Interviewer: A phenylalanine on one of the target's helices sits at the heart of this site, with a glycine-rich loop nearby. The target is a phage tail protein from Noviherbaspirillum, possibly a single domain of it.

Its sequence is: MAFKLAVANTVIVPVKFTVNNAGKEEQHNFSLDCARLMQNEITAKTKQGDGLISDFMKGVTRNWSDQRLVIDDENNPVPFSAEAFDVMLSLPGLPAVAFNSYLKECGAKEKN

The starting minibinder, 80 residues long, is: QYLRSIIRRLEEVVIELVEEGADEDVIEEEVDKIVAEHKDELDINKAAQALEERMQTASKERRKILFRVARYVSLFFIRN

Co-folded model of the target and the binder:
């Protein structure tokens, strides 16, 4: 007999990230569509591999929406791809911010 | 600079406990104590960014420790 959790296999991960663009602070609010991992799976992944938060995020992220950080030559946001996500993850601090939001969405949020 | 010293203290504590063979729960509890001591200076995003910065210059083995620290710290703030 097997049990399953009454939750979806995916999570929507809101990311709020501010960049300093030529002296102007620009706030970006977007979402990542991620695979939901259980606590033991998250623990295992943080103990293995090359130890990069970006690799973890790349492994669980399947899509994005409302992002304007990765754009084409005409300043249009590009659709999600592994290559485009690598560009987003190259922003210092962004992988860690996304990871924090991912952990929050995978578990119960603290209510205020 | 003060944030870097907190991160180094966390890294050293986790390394020591891992070498002693401590359980995950023991390690998490010790990290919680240190984060609680500095919760006025830390927030979830500042800590994560400082840890990621430290990871950029760390060896592969140290990055695994730092990633574990990042997870413990994030869980502290999510739970509290």
């Amino acid at each position: 007999m097997a049990f399953k959790l009454a939750v979806a296999n995916t999570v929507i991960v809101p990311v709020k990230f501010t960049v300093n663009n030529a002296g102007k602070e620009e706030q970006h609010n977007f979402s990542l569509d991620c695979a939901r991992l259980m606590q033991n799976e998250i623990t295992a992944k943080t103990k293995q591999g090359d130890g990069l938060i970006s690799d973890f995020m790349k492994g669980v992220t399947r899509n994005w929406s409302d992002q304007r950080l990765v754009i084409d030559d005409e300043n249009n946001p590009v659709p999600f791809s592994a290559e485009a996500f690598d560009v987003m993850l190259s922003l210092p601090g962004l992988p860690a911010v996304a990871f924090n939001s991912y952990l929050k969405e995978c578990g119960a949020k603290e209510k205020n | 600079q003060y944030l870097r010293s907190i991160i180094r203290r966390l890294e050293e504590v986790v390394i020591e406990l891992v070498e002693e063979g401590a359980d995950e729960d023991v390690i998490e509890e010790e990290v919680d104590k240190i984060v609680a001591e500095h919760k006025d200076e830390l927030d979830i995003n500042k800590a994560a960014q400082a840890l990621e910065e430290r990871m950029q210059t760390a060896s592969k083995e140290r990055r695994k420790i730092l990633f574990r620290v990042a997870r413990y710290v994030s869980l502290f703030f999510i739970r509290n």

Designer: The structures and effects on binding are all computed, so they are presumably reasonable guesses, but none is measured. Each step mutates the best design so far, called the template.

Interviewer: Binder Ala70, on helix 4, only grazes target Ile53. Does Ala70→Tyr damage binding?

Designer: It doesn't; predicted binding improves, and this becomes the template. The tyrosine lies against target Ala96 and that central phenylalanine, Phe99, and hydrogen-bonds to the Ala96 backbone. This may outweigh the loss of hydrogen bonds from binder Ile44 and Asn45 to target Asn100.

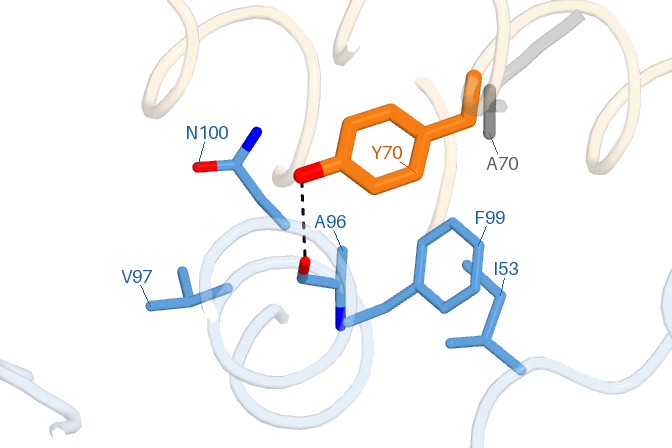
Ala70→Tyr, with the old side chain gray, the new one orange, and target residues including Ile53, Ala96 and Phe99 blue. Only one of the repeated predictions is pictured each time, with dashes for its possible hydrogen bonds; the description keeps to bonds found in a majority of the models.

Interviewer: Binder Lys64 skims the target around Lys47 and Gly49. What would you expect from Lys64→Gln?

Designer: Expect roughly unchanged binding, so the template stays. Glutamine hydrogen-bonds to the Gly49 backbone, but binder Arg63 loses contact with target Leu52, perhaps an even trade.

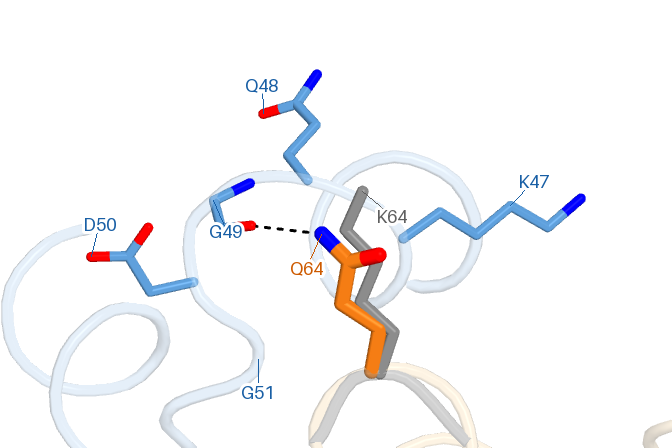
Lys64→Gln beside target Lys47, Gly49 and Gly51.

Interviewer: Binder Ile44, on helix 3, rests against target Asn100. Is the Ile44→Lys variant a poorer binder than the template?

Designer: Yes, it is predicted to be far poorer. No reliable placement emerges for it, so contacts cannot explain why. Possibly a charge is unwelcome in this spot.

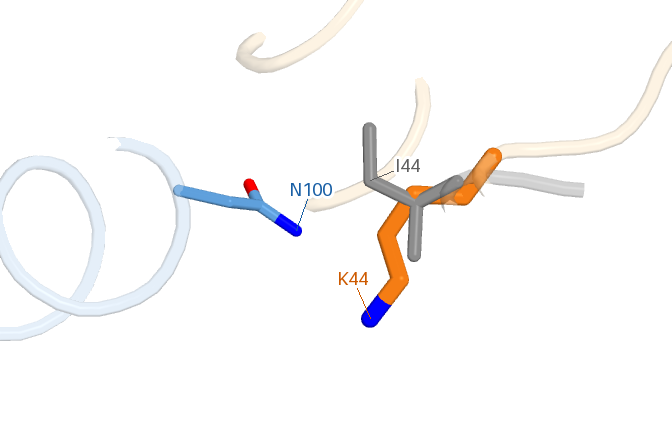
Ile44→Lys with target Asn100.

Interviewer: Binder Arg63 hydrogen-bonds to the backbone of target Asp50 and leans on Gly51 and Leu52. Does Arg63→Leu hurt binding?

Designer: It does; predicted binding suffers badly, and how the variant would sit is uncertain. Leucine's side chain cannot donate a hydrogen bond, so an anchor on the loop is probably lost.

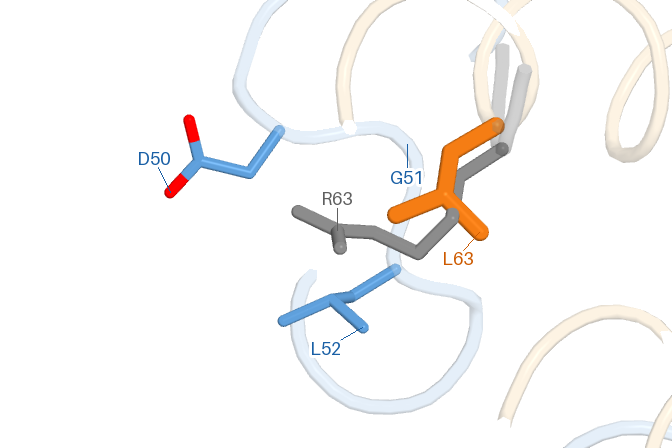
Arg63→Leu, overlaid on the template's pose, with target Asp50, Gly51 and Leu52.

Interviewer: Binder Arg54 has no lasting target contact, while Arg71 hydrogen-bonds to target Thr46 and touches Phe99. What should Arg54→Glu and Arg71→Leu do together?

Designer: Expect stronger binding, probably, and both enter the template. Leu71 nestles among target Ile42, Thr43, Thr46, Phe99 and Leu103, a largely nonpolar patch, and binder Glu28 gains a hydrogen bond to target Gln39. Glu54 stays out of contact. Leucine looks the likelier cause, but this step cannot separate them.

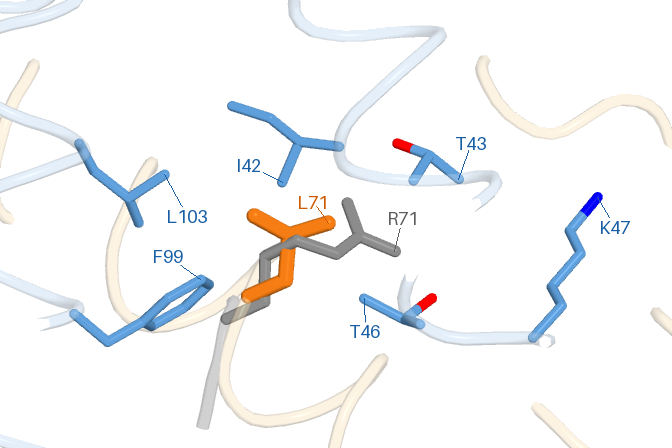
Arg71→Leu among target Ile42, Thr43, Thr46, Phe99 and Leu103.

Interviewer: Binder Lys64 now lies along target Lys47 and hydrogen-bonds to its backbone. Does Lys64→Arg make a poorer binder?

Designer: No, a better one in the prediction, and it is carried forward. Arginine keeps those contacts and also bonds to the backbone of target Gly49. Its broad guanidinium group can bridge separate carbonyls, which may be its advantage over lysine and glutamine.

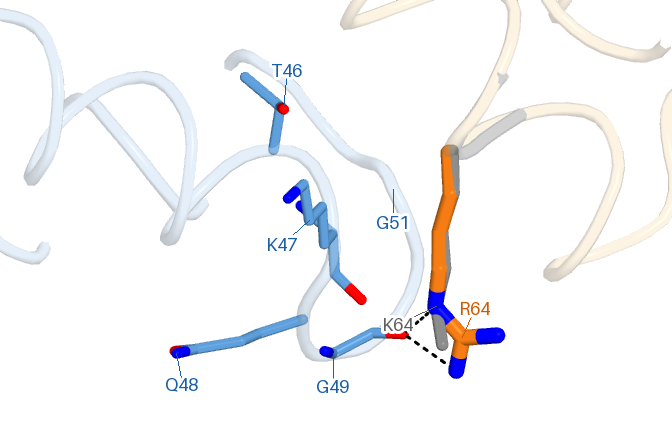
Lys64→Arg beside target Lys47, Gln48 and Gly49.

Interviewer: In this template, binder Arg63 still holds target Asp50, Gly51 and Leu52. Does Arg63→Leu damage binding with Arg64 next door?

Designer: It does; modelled binding again falls steeply. Leucine touches only Gly51, the Asp50 hydrogen bond is gone, and binder Arg64 no longer rests on target Lys47. The neighboring arginine apparently cannot compensate.

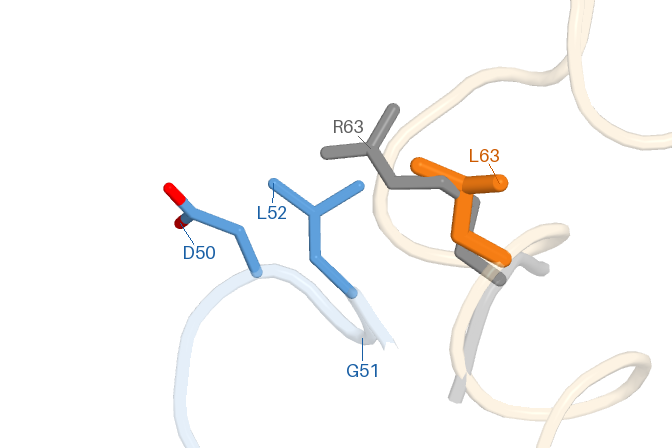
Arg63→Leu beside target Asp50, Gly51 and Leu52.

Interviewer: Binder Arg68 presses against target Lys47, positive charge near positive charge. What do you expect of Arg68→Asn?

Designer: Likely weaker binding. Asparagine still touches Lys47 and hydrogen-bonds to target Thr46, but binder Arg64 and Arg79 lose their bonds to the target's Lys47 backbone and Gln39, respectively. Those losses may cost more than removing the repulsion saves.

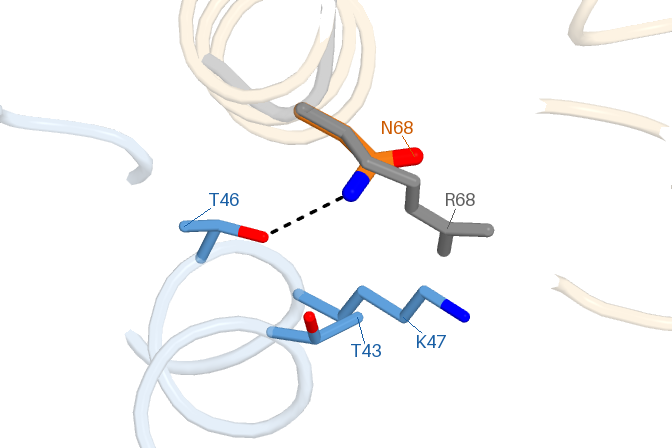
Arg68→Asn near target Thr43, Thr46 and Lys47.

Interviewer: Binder Leu71 fills the patch around target Ile42, Phe99 and Leu103. Is the Leu71→Gln variant a poorer binder?

Designer: Yes, it is predicted to be poorer. Glutamine hydrogen-bonds to target Thr43 and keeps Phe99, but gives up the remaining packing. With Glu54 unchanged, this suggests that a hydrophobic side chain at 71 matters in itself.

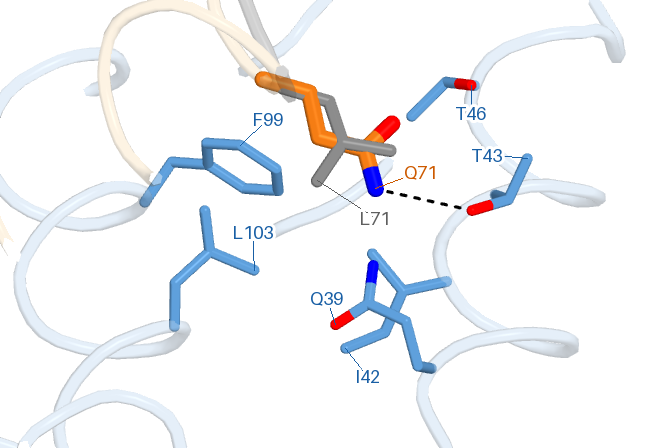
Leu71→Gln among target Ile42, Thr43, Phe99 and Leu103.

Interviewer: Binder Arg64 bridges target Lys47 and Gly49, and binder Ile78 sits on target Leu103 and Lys104. Do Arg64→Asn and Ile78→Val together harm binding?

Designer: They do; computed binding suffers greatly. Asparagine bonds to the backbone of target Gly51 instead, and valine reaches only Lys104. Both side chains may be too short, though neither can be blamed alone.

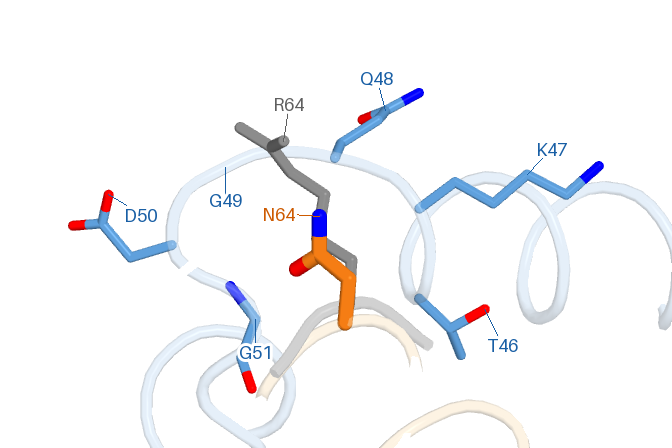
Arg64→Asn beside target Lys47, Gly49 and Gly51.

Interviewer: Binder Glu24, on helix 2, touches target Thr43 and forms a salt bridge with Lys47. What would Glu24→Asp bring?

Designer: Probably stronger binding, by the prediction, and it joins the template. Aspartate makes the same contacts, while binder Arg64 loses its bond to the Lys47 backbone, so the contacts don't explain the gain. A shorter acid might hold the salt bridge with less loss of freedom.

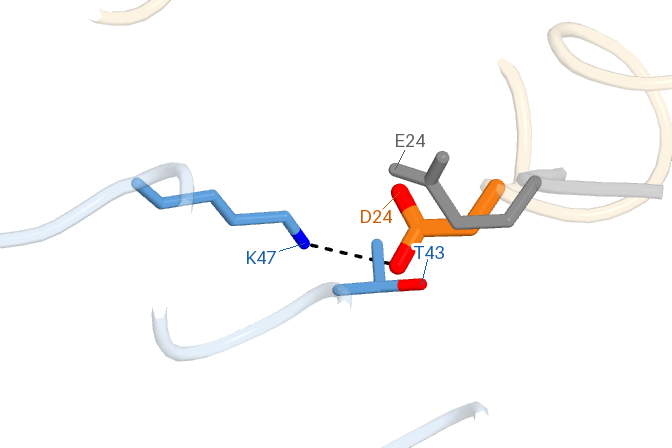
Glu24→Asp with target Thr43 and Lys47.

Interviewer: Binder Phe67 tucks against target Thr46, Ile53, Phe56 and Phe99. Is the Phe67→Leu variant poorer than the template?

Designer: Yes, a poorer binder as modelled. Leucine meets target Thr46, Gly51 and Ile53 but misses both phenylalanines, and binder Glu52 and Tyr70 lose their bonds to the target backbone. The ring's reach and aromatic packing seem to count.

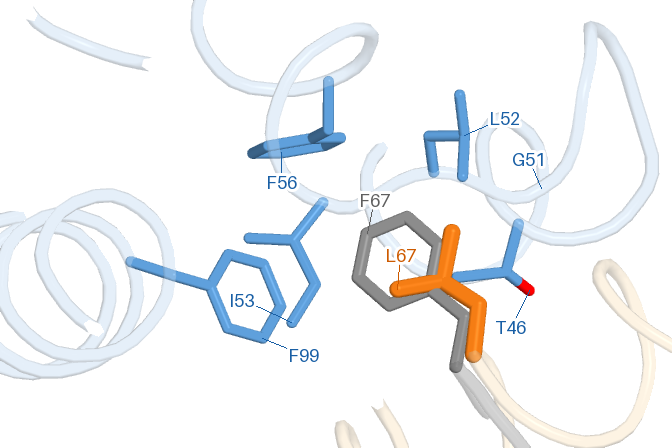
Phe67→Leu among target Thr46, Ile53, Phe56 and Phe99.

Interviewer: Binder Leu75 contacts target Gln39 and Leu103. Does Leu75→Gln damage binding?

Designer: It does; predicted binding suffers. Glutamine hydrogen-bonds to Gln39, but binder Glu28 and Arg79 stop doing so, and its Leu103 contact disappears. It appears to displace existing partners while sacrificing nonpolar packing.

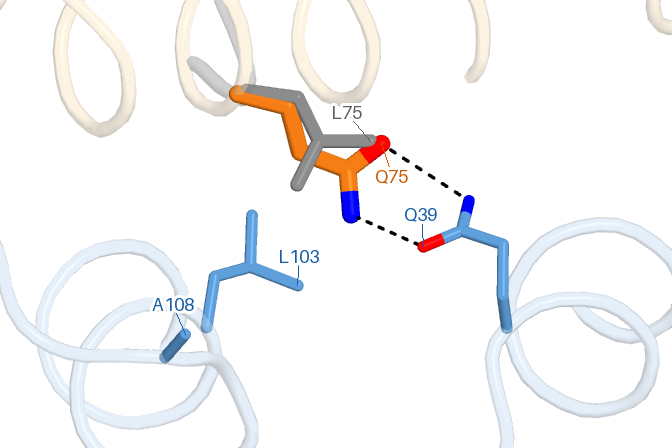
Leu75→Gln near target Gln39, Leu103 and Ala108.

Interviewer: Binder Leu51, on helix 3, makes no consistent target contact. What would you expect from Leu51→Glu?

Designer: Expect about the same binding, leaving the template as it is. Glutamate doesn't engage the target either, which may be why it is tolerated.

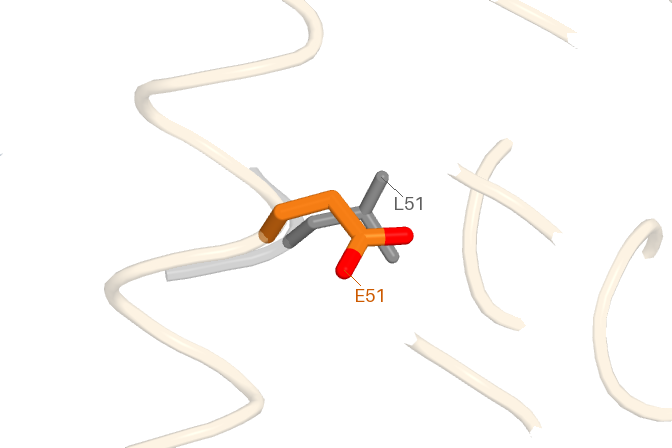
Leu51→Glu, with no target residue close enough to draw.

Interviewer: Binder Ala47 also lacks a regular partner on the target. Does pairing Ala47→Asn with Leu51→Glu give a poorer binder?

Designer: Yes, the prediction is poorer. Neither new residue settles on the target, yet binder Tyr70 loses its bond to target Ala96. Since Glu51 alone is neutral, suspicion falls on Asn47 or the combination, perhaps because asparagine suits a helix less well than alanine.

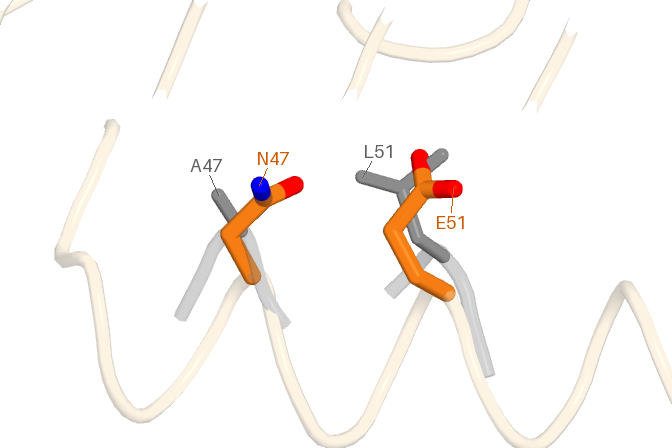
Ala47→Asn and Leu51→Glu, with no target residue close enough to draw.

Interviewer: Binder Tyr70 touches target Ile53, Ala96 and Phe99 and bonds to the Ala96 backbone. Does reverting it, Tyr70→Ala, damage binding?

Designer: It doesn't; predicted binding is stable, and the template keeps tyrosine. Alanine makes no lasting contact, but binder Met55 meets target Ile53, and binder Ser74 bonds to target Asn100. Such adjustments, with the mutations adopted since, may make the once helpful tyrosine dispensable.

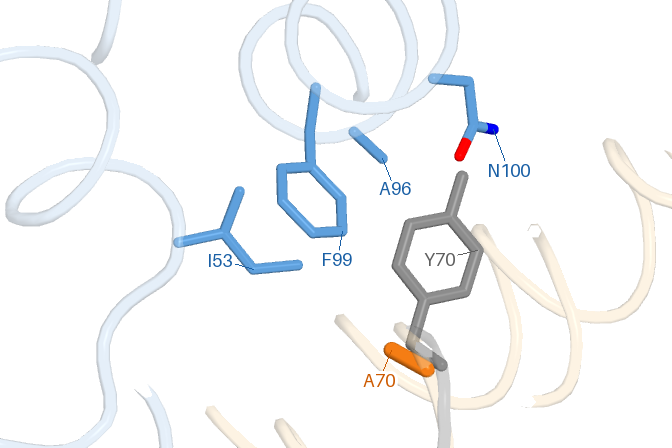
Tyr70→Ala with target Ile53, Ala96, Phe99 and Asn100.

Interviewer: Binder Tyr72 just brushes target Thr43. What should follow from Tyr72→Arg?

Designer: Expect weaker binding, most likely. Arginine finds no stable partner on the target, while binder Asp24 slips off Thr43 and binder Glu28 and Leu75 let go of target Gln39. The effect looks indirect; tyrosine may help position those residues.

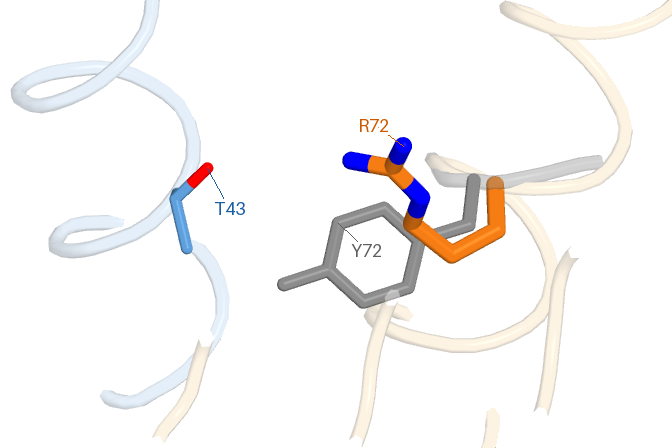
Tyr72→Arg near target Thr43.

Interviewer: Which design is best overall?

Designer: The one carrying Glu24→Asp, Arg54→Glu, Lys64→Arg, Ala70→Tyr and Arg71→Leu. It is predicted to bind far better than the start, with a confidently modelled interface.

Its sequence is: QYLRSIIRRLEEVVIELVEEGADDDVIEEEVDKIVAEHKDELDINKAAQALEEEMQTASKERRRILFRVYLYVSLFFIRN

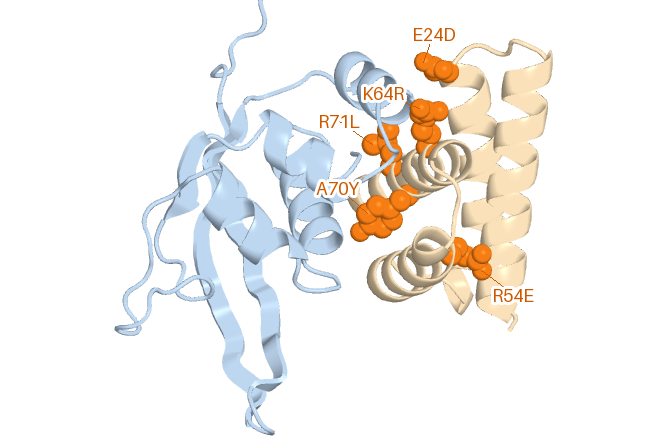
The final complex, with the target pale blue, the binder pale orange, and side chains that differ from the start as orange spheres.

Interviewer: What does this target want from a binder?

Designer: The predictions favor a hydrophobic face on binder helix 4: an aromatic ring at 67 reaching target Phe56 and Phe99, and leucines at 71 and 75 covering target Leu103. Binder Ile78 extends that face, while Tyr70 helps early but seems optional later.

Around it, they favor arginines at binder positions 63 and 64, long donors that reach the backbone of the target's glycine-rich loop, and aspartate at 24 opposite target Lys47. Binder Glu28 and Arg79 supply hydrogen bonds to target Gln39.

In the binder, they disfavor leucine at 63 or 67, lysine at 44, and trading packing for a glutamine's hydrogen bond at 71 or 75. They also favor keeping Arg68 despite the like charge beside it, and Tyr72 and probably Ala47 despite their having little or no target contact.